Nanobody mutations at a strand and helix site on SixA

A glutamate stands out at this site, on a strand that offers both a charged side chain and a backbone available for hydrogen bonding. The target is the phosphohistidine phosphatase SixA from Desulfacinum, and the binder is a nanobody. All structures and binding outcomes here are computed predictions, and none comes from an assay.

Target sequence: MRVYLMQHARPVPKEENPAQPLSPQGVGDAEAMGSRLAAAGVCPDVLFHSPKERAKETARIVREKLGGSGRMVERDDLAPLADPGSVLADLEAASGECLVVGHLPHLARLATRLLTGGLRDEPPLVKFEQGAVLCLVRDGEVWKVAWMLTPQWAAKA

Starting nanobody: QVQLVESGGGLVQAGGTLKLSCAASGSISSLDTMAWYRQAPGKQRELVASISSADRTFYADSVKGRFTISKDNAENTLYLRMNSLKPEDTAVYYCKAAEIEGGRYVQYWGQGTQVTVSS

Predicted complex (target, then binder):
Amino acid sequence: MRVYLMQHARPVPKEENPAQPLSPQGVGDAEAMGSRLAAAGVCPDVLFHSPKERAKETARIVREKLGGSGRMVERDDLAPLADPGSVLADLEAASGECLVVGHLPHLARLATRLLTGGLRDEPPLVKFEQGAVLCLVRDGEVWKVAWMLTPQWAAKA
Amino acid sequence: QVQLVESGGGLVQAGGTLKLSCAASGSISSLDTMAWYRQAPGKQRELVASISSADRTFYADSVKGRFTISKDNAENTLYLRMNSLKPEDTAVYYCKAAEIEGGRYVQYWGQGTQVTVSS
Repeated sequence: MRVYLMQHARPVPKEENPAQPLSPQGVGDAEAMGSRLAAAGVCPDVLFHSPKERAKETARIVREKLGGSGRMVERDDLAPLADPGSVLADLEAASGECLVVGHLPHLARLATRLLTGGLRDEPPLVKFEQGAVLCLVRDGEVWKVAWMLTPQWAAKA
Repeated sequence: QVQLVESGGGLVQAGGTLKLSCAASGSISSLDTMAWYRQAPGKQRELVASISSADRTFYADSVKGRFTISKDNAENTLYLRMNSLKPEDTAVYYCKAAEIEGGRYVQYWGQGTQVTVSS
């Protein structure tokens, strides 16, 4: 079983728009990432995202590129400073594949806790950047990195 | 909306056993997940165990092999059986439930029940 952990794409600065929707570059990055995920056959049953506009828009764009399947579900516990424990528990108990659009430091803590079998979430083992996607695969009782894709990598044909 | 009420906490000697219950005000068969959390004084709340609608379970490493989560859909009750209790298990234990409703992940929390393990 696979899980995809994605940091939201680049938003506009808070000074320009307090809601921080995606910038034009952020939209382009999310579209490129979504297209690469589609080409790789990524097909999650659910796309979780935080309530933040930048995360919701990222999830919407990616879902559209994946063919419009997969249920979008908003979660408050994907906030940047939220405890990763509840999302962790749900990913460990899941029967289907999930894509999670979140924020730092939460997403890095979540990834680290998955990779260490729940032992720790600091220091972070994964360096995310906006728009990057980490694929984790469950292999028995452990999670392993399958791959990580960044927007710069996705833009190259 | 679901209300959750925990019971079964108390004082127990190390090595002892307790069974916590979490009664829900409505059907638990439609919930996506249920879980037990705990919070020791001066510590952050931490996940103890969870159970999905498909009966998949997860346990924190600190309780694996000692604690068992279960649910009874007919009684709308979540359980935590705690064996081989240690002083480090002393905490307030909280019941949590979650469901997906209208495109949102909605969480419900109980008030907590105190568990104290004496050495």

Numbering runs sequentially along each chain, without an antibody scheme. That glutamate is the target's Glu74. The nanobody's CDR3 loop lies along its strand, while CDR2 and part of the framework face the target helix running from Gly85 to Ala93. Mutations are always in the nanobody, and each mutant is built on, and compared with, the best design so far.

1. The first mutant combines K96S, R104S and Y105N in CDR3. Lys96 grazes target Ser86, and Arg104 forms a salt bridge with target Glu74. Tyr105 pairs its backbone with Glu74, and both packs against and hydrogen-bonds to target Arg75 and Asp90. The set is predicted to destabilize the complex greatly and is dropped. No reliable pose emerges, so losing the salt bridge and the ring together is only a plausible cause.

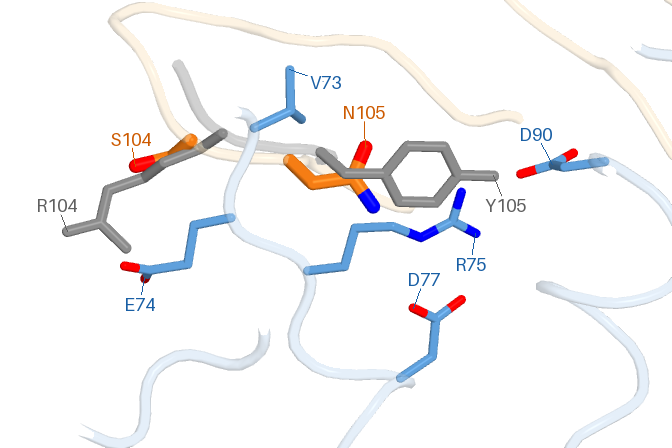
Y105N and R104S laid onto the earlier pose near Glu74, Arg75 and Asp90, with old side chains gray, new ones orange and target residues blue. Only one of the repeated predictions is pictured each time, with dashes for its possible hydrogen bonds; a bond that most other predictions lack is treated as absent in the text.

2. Y105E alone replaces the ring lying against target Arg75 and Asp90. A large destabilization is predicted, and the starting design stays. The model cannot place this mutant with confidence, but a carboxylate would probably be unwelcome beside Asp90 and would offer less nonpolar surface.

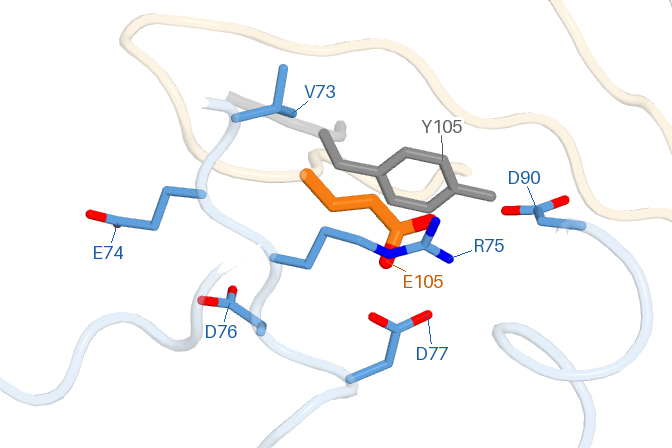
Y105E laid onto the earlier pose, with target Glu74, Arg75, Asp77 and Asp90.

3. Y105H puts a smaller ring in place of the tyrosine that contacts target Glu74, Arg75 and Asp90. It is predicted to destabilize the complex, so tyrosine remains. Histidine keeps the backbone pairing, the Arg75 packing and the Asp90 hydrogen bond, and binder Gln107 gains a bond to target Asp77. Packing on Asp90 and the hydrogen bond to Arg75 disappear, suggesting that this small, polar ring covers the site less well.

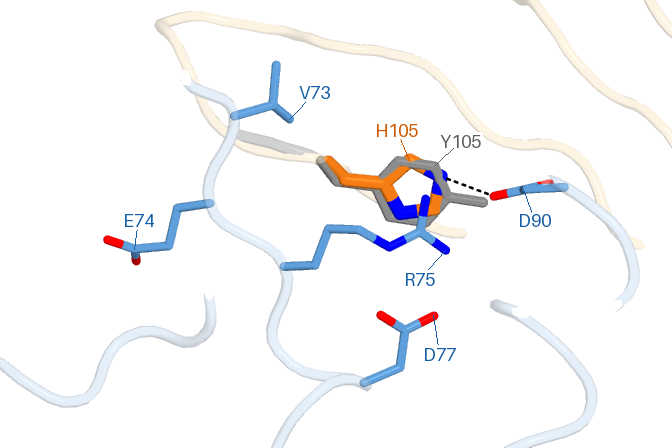
Y105H beside target Glu74, Arg75, Asp77 and Asp90.

4. D32E, S52N and G103D touch all three CDRs. Asp32 has no lasting target contact, Ser52 brushes target Ala93, and Gly103 bonds backbone to backbone with target Glu74. Together they are predicted to stabilize the complex, and all carry forward. Asn52 now hydrogen-bonds to the Ala93 backbone, Asp103 preserves the pairing, and Glu32 stays out of contact. Asparagine's extra reach may help, though its contribution is not isolated.

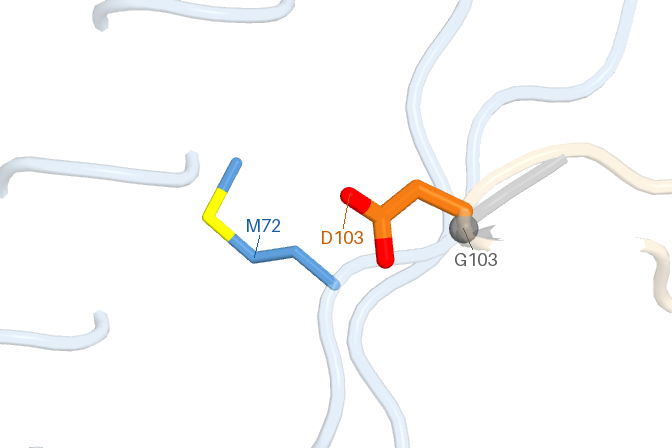
G103D with target Met72.

5. Next come A54D and R56Y in CDR2, with Q107H in CDR3. Ala54 has no persistent contact, and Gln107 skims target Asp77 and Ser86. Arg56 bonds to the backbone of target Ala93, packs on Ala93 and Ser95, and sits near the like-charged Arg138. The prediction is a sharply destabilized complex, so mutant 4 stands. Without a trustworthy pose, the contacts cannot say which mutation is responsible.

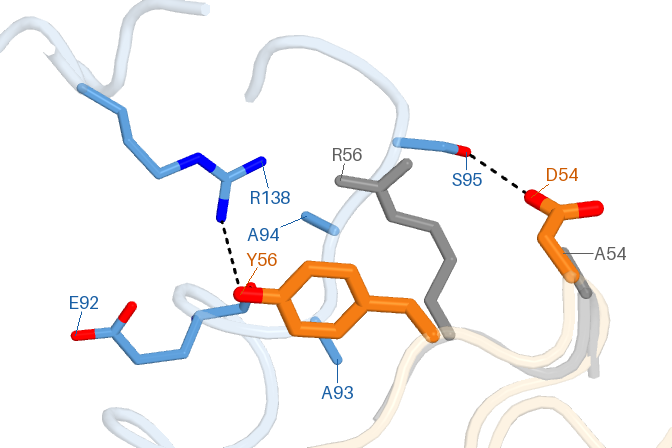
R56Y and A54D near target Glu92, Ala93, Ser95 and Arg138.

6. This mutant carries S50A, N52T and Y105F. Ser50, in CDR2, lightly touches target Ala89, Asn52 bonds to the target's Ala93 backbone, and Tyr105 contacts target Glu74, Arg75 and Asp90. These mutations are predicted to destabilize the complex and are discarded. Ala50 and Thr52 only graze Ala93. Phe105 keeps the backbone pairing and packs on target Phe48 and Arg75, but leaves Asp90. Lost hydrogen bonding at both ends of the site may contribute.

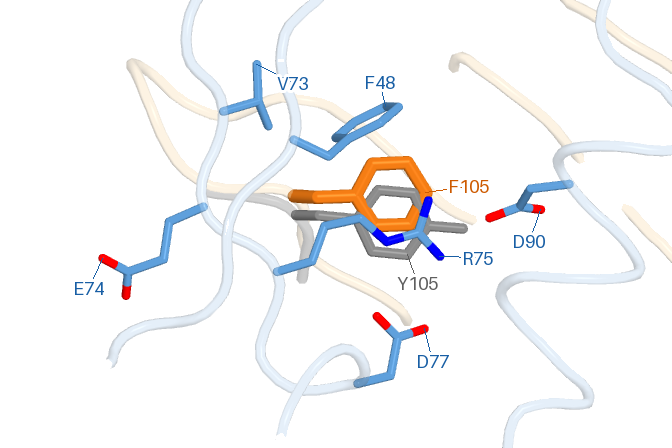
Y105F among target Phe48, Glu74, Arg75 and Asp90.

7. T33Y in CDR1 joins R104M and Y105R. Thr33 just reaches target Asp90, Arg104 supplies the salt bridge to target Glu74, and Tyr105 rests on target Arg75 and Asp90. Severe destabilization is predicted, leaving mutant 4 in place. The pose is uncertain. Methionine cannot form the salt bridge, and an arginine at 105 might be repelled by Arg75 despite the nearby acid.

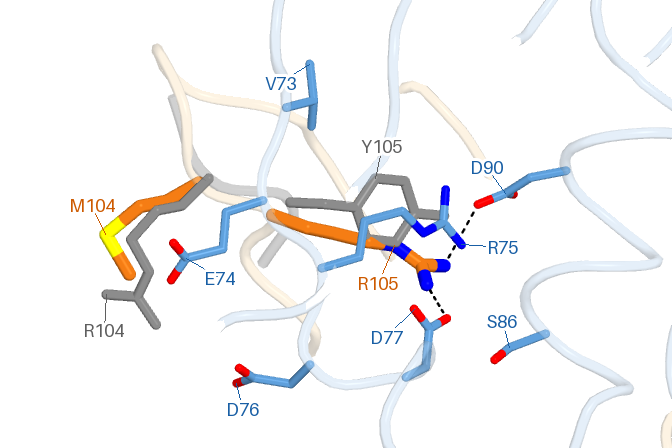
Y105R and R104M near target Glu74, Arg75, Asp76 and Asp90.

8. Y105M exchanges the ring that packs on target Arg75 and bonds to Asp90 for a flexible, nonpolar chain. This is predicted to stabilize the complex, making it the best design so far. Met105 retains the backbone pairing with target Glu74 and the Arg75 packing, but gives up Asp90, so that hydrogen bond appears dispensable here. Methionine may adapt well to the nonpolar part of the arginine, although no new contact explains the gain.

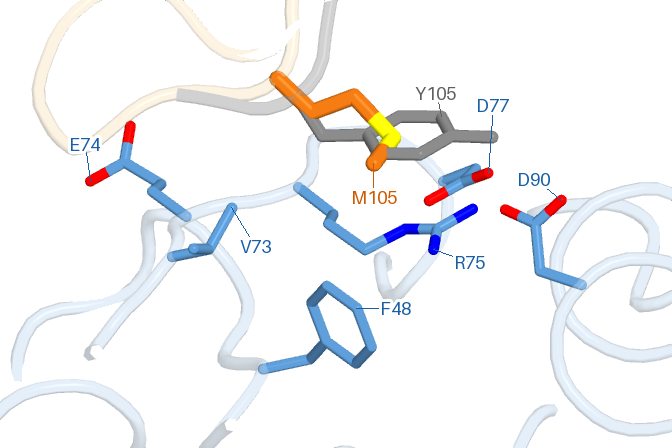
Y105M among target Phe48, Glu74, Arg75 and Asp90.

9. S50F, N52H and R56I all fall in CDR2. Ser50 brushes target Ala89, Asn52 bonds to the target's Ala93 backbone, and Arg56 packs on Ala93 while bonding to the backbone of Ala93 and Ala94. The complex is predicted to be heavily destabilized, and mutant 8 is retained. No dependable pose results. Isoleucine cannot replace arginine's hydrogen bonds, and phenylalanine may be too bulky against the helix.

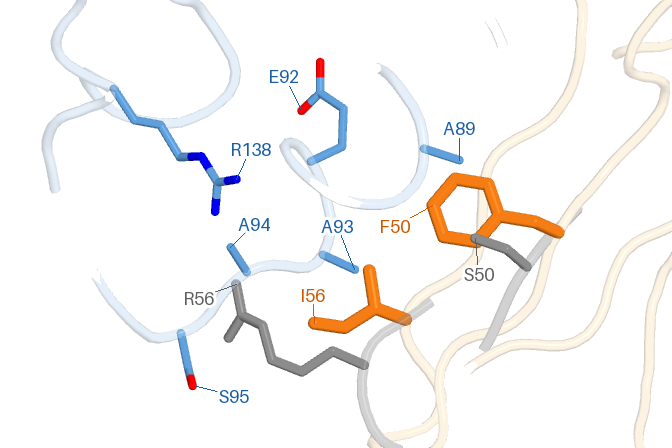
R56I and S50F near target Ala89, Ala93, Ala94 and Arg138.

10. F58W in CDR2 comes with I100Q and D103A in CDR3. Phe58 packs on target Leu88, Ala89 and Glu92, Ile100 packs on target Arg71 and Val73, and Asp103 pairs with the target's Glu74 backbone. The trio is predicted to destabilize the complex substantially and is set aside. Trp58 packs only on Glu92, adding a hydrogen bond to it, Gln100 hardly reaches the strand, and Ala103 keeps the pairing. Binder Arg56 also stops packing on target Ala93. The lost packing probably outweighs gains elsewhere, including a bond from binder Thr33 to target Asp90.

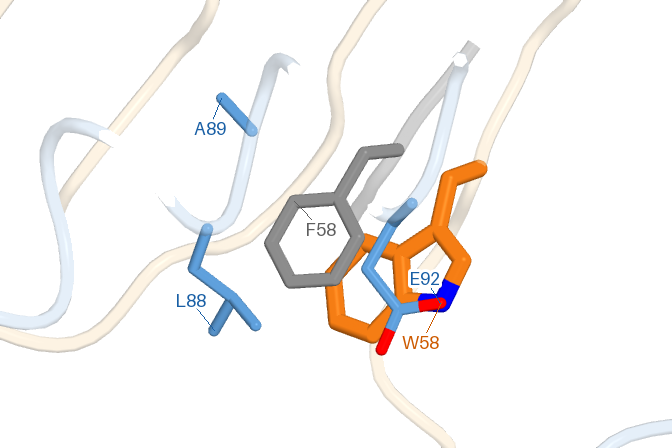
F58W beside target Leu88, Ala89 and Glu92.

11. T33N, N52M and R56D alter the threonine skimming target Asp90 and the asparagine and arginine that bond to the target backbone around Ala93. Major destabilization is predicted, so mutant 8 stays, and no pose is credible. Although aspartate might seem to suit target Arg138, it is short and would also lie near target Glu92. Neither it nor methionine can donate the original side-chain hydrogen bonds.

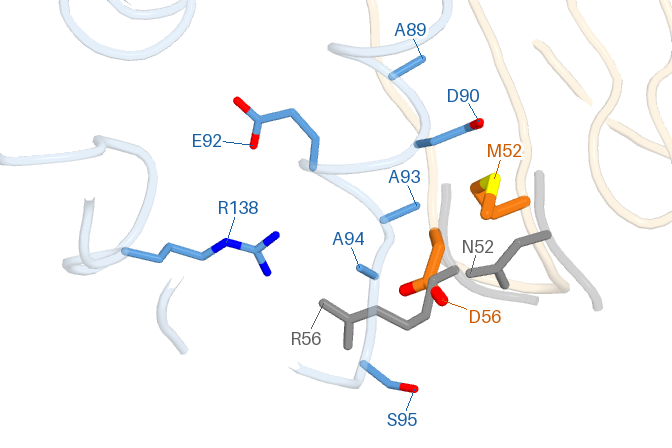
R56D and N52M near target Glu92, Ala93, Ala94 and Arg138.

12. R56Y alone replaces the arginine that bonds to the backbone of target Ala93 and Ala94, close to Arg138. It is predicted to destabilize the complex strongly and is not kept. Tyr56 packs on target Glu92 and Ala93 but makes no hydrogen bond, and binder Phe58 loses its packing on target Ala89. In this setting, relieving the charge repulsion apparently cannot pay for those losses.

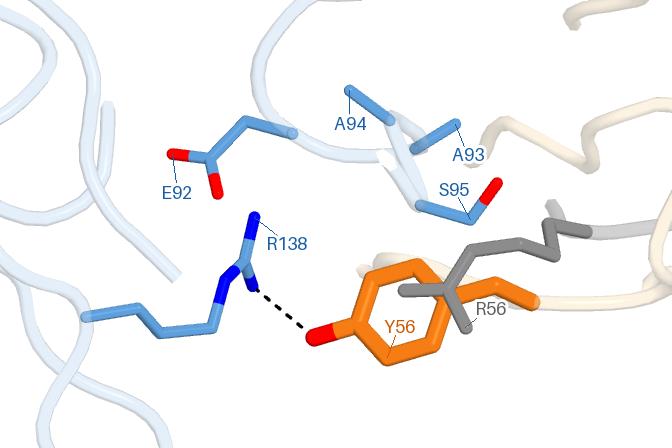
R56Y with target Glu92, Ala93, Ala94 and Arg138.

13. Here R56Y is accompanied by S50I and R104K. Arg56 holds the target backbone at Ala93 and Ala94, Ser50 grazes target Ala89, and Arg104 bridges to target Glu74 and Asp76. The combination is predicted to stabilize the complex and becomes the best design so far. Ile50 packs on Ala89 and Ala93, Tyr56 packs on Ala93 and bonds to target Arg138, and Lys104 bridges to Asp76. Binder Asn52, Lys64 and Met105 gain contacts with target Ser95, Glu141 and Phe48, respectively. Binder Phe58 again leaves Ala89, but isoleucine now covers it, which may explain the contrast with mutant 12. A role for lysine cannot be excluded.

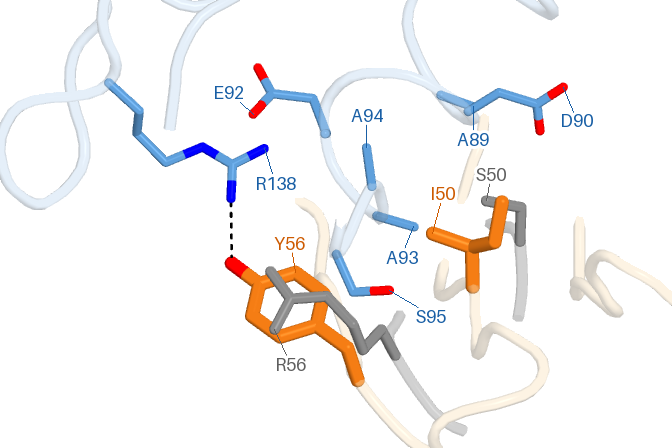
R56Y and S50I with target Ala89, Ala93, Ser95 and Arg138.

14. I100V shortens the side chain resting on target Arg71 and Val73. Predicted stability is essentially unchanged, and isoleucine stays. Val100 packs only on Val73, which binder Met105 now touches too. Covering Val73 seems to matter more than reaching Arg71.

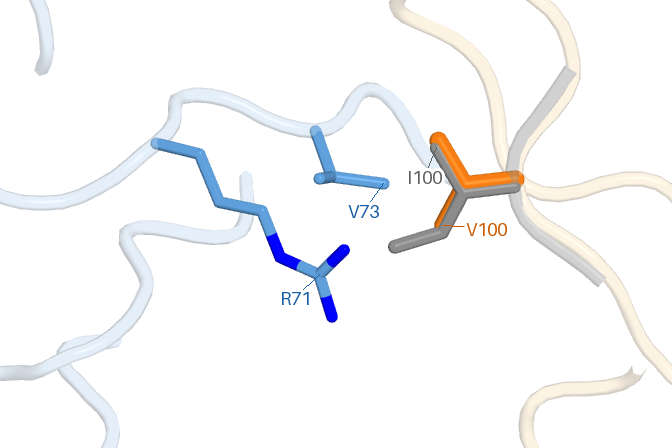
I100V beside target Arg71 and Val73.

15. M105Y restores tyrosine where methionine packs on target Phe48 and Arg75 and pairs with the Glu74 backbone. This time the tyrosine is predicted to stabilize the complex, and it carries forward. It keeps the pairing and the Arg75 packing, and packs on and bonds to target Asp90. Binder Thr33 also bonds to Asp90, while binder Lys104 loses its bridge to target Asp76. Since this reverses mutant 8, the preference probably depends on the mutations made in between.

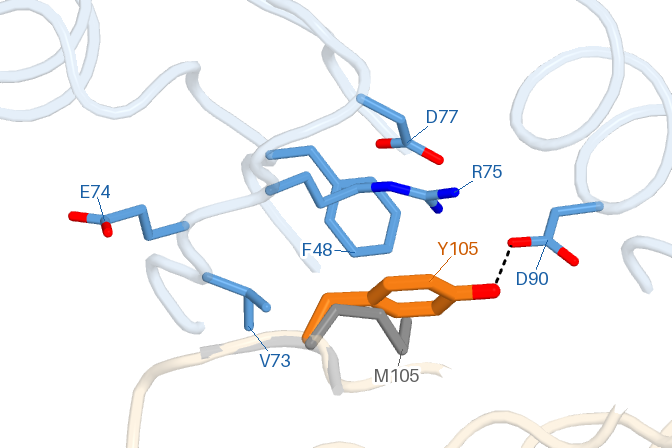
M105Y among target Phe48, Glu74, Arg75 and Asp90.

16. I50V, F58L and Y105V each shrink a side chain. Ile50 covers target Ala89 and Ala93, Phe58 rests on target Glu92, and Tyr105 spans target Arg75 and Asp90. A steep destabilization is predicted, so mutant 15 remains. The pose shifts: Val50 reaches only Ala89, Leu58 loses steady contact, and Val105 packs on target Phe48 and Arg75 but not Asp90. Binder Asn52 also loses its bond to target Ser95. The smaller residues likely leave too much surface uncovered.

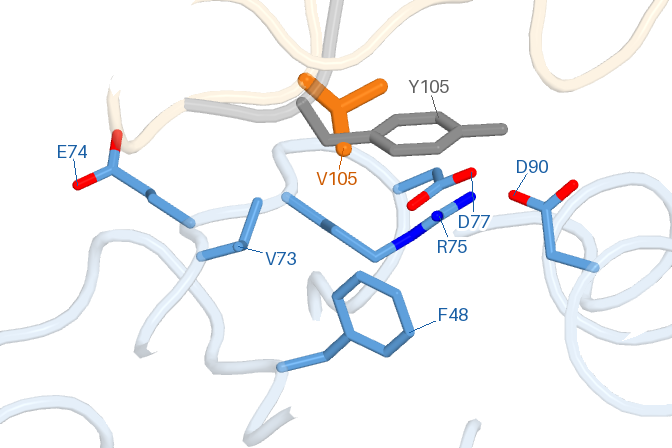
Y105V among target Phe48, Glu74, Arg75 and Asp90.

17. S53R in CDR2 is combined with E101L and Q107H in CDR3. Neither Ser53 nor Glu101 holds a target contact, while Gln107 hydrogen-bonds to target Asp77. The mutations are predicted to stabilize the complex, and all are kept. His107 preserves that bond, and Arg53 and Leu101 remain out of contact. Binder Tyr105 adds packing on target Phe48 and Val73, while binder Thr33 loses its bond to target Asp90. A more positive nanobody may suit this acidic surface, but the direct contacts do not settle the cause.

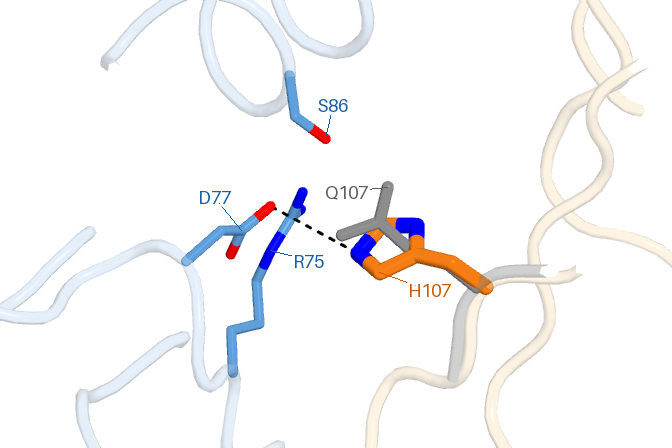
Q107H with target Arg75, Asp77 and Ser86.

Mutant 17 is the best overall, with a confidently modelled interface and a predicted complex far more stable than the starting one. It carries D32E, S50I, S52N, S53R, R56Y, E101L, G103D, R104K and Q107H.

Final nanobody: QVQLVESGGGLVQAGGTLKLSCAASGSISSLETMAWYRQAPGKQRELVAIINRADYTFYADSVKGRFTISKDNAENTLYLRMNSLKPEDTAVYYCKAAEILGDKYVHYWGQGTQVTVSS

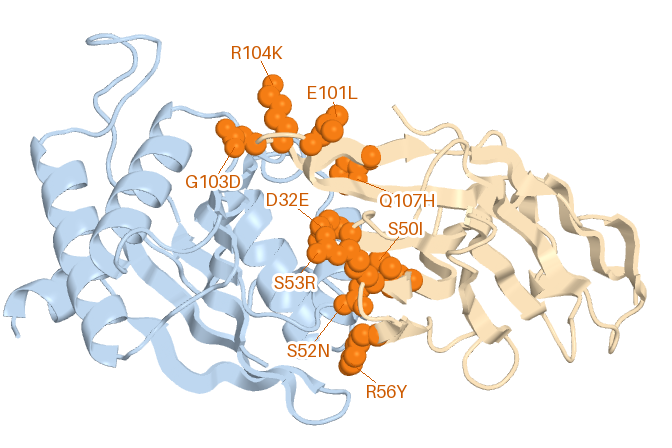
The final complex, with the target pale blue, the nanobody pale orange and side chains differing from the start as orange spheres.

Along the target's strand, the predictions favor CDR3 backbone pairing with Glu74 through binder positions 103 and 105, with a positive side chain at 104. Position 100 suits isoleucine or valine over target Val73, and 107 suits a hydrogen-bonding partner for target Asp77. Position 105 prefers a long, largely nonpolar side chain against target Arg75: tyrosine in the final setting, methionine in an earlier one.

Along the helix, they favor isoleucine at binder position 50 over target Ala89 and Ala93, asparagine at 52 for the Ala93 backbone, and phenylalanine at 58 against target Glu92. Tyrosine at 56 can engage target Arg138, but it is favored only in designs that also carry S50I and R104K. The predictions argue against glutamate or histidine at 105, against introducing Tyr56 on its own, and against shrinking several packing residues at once.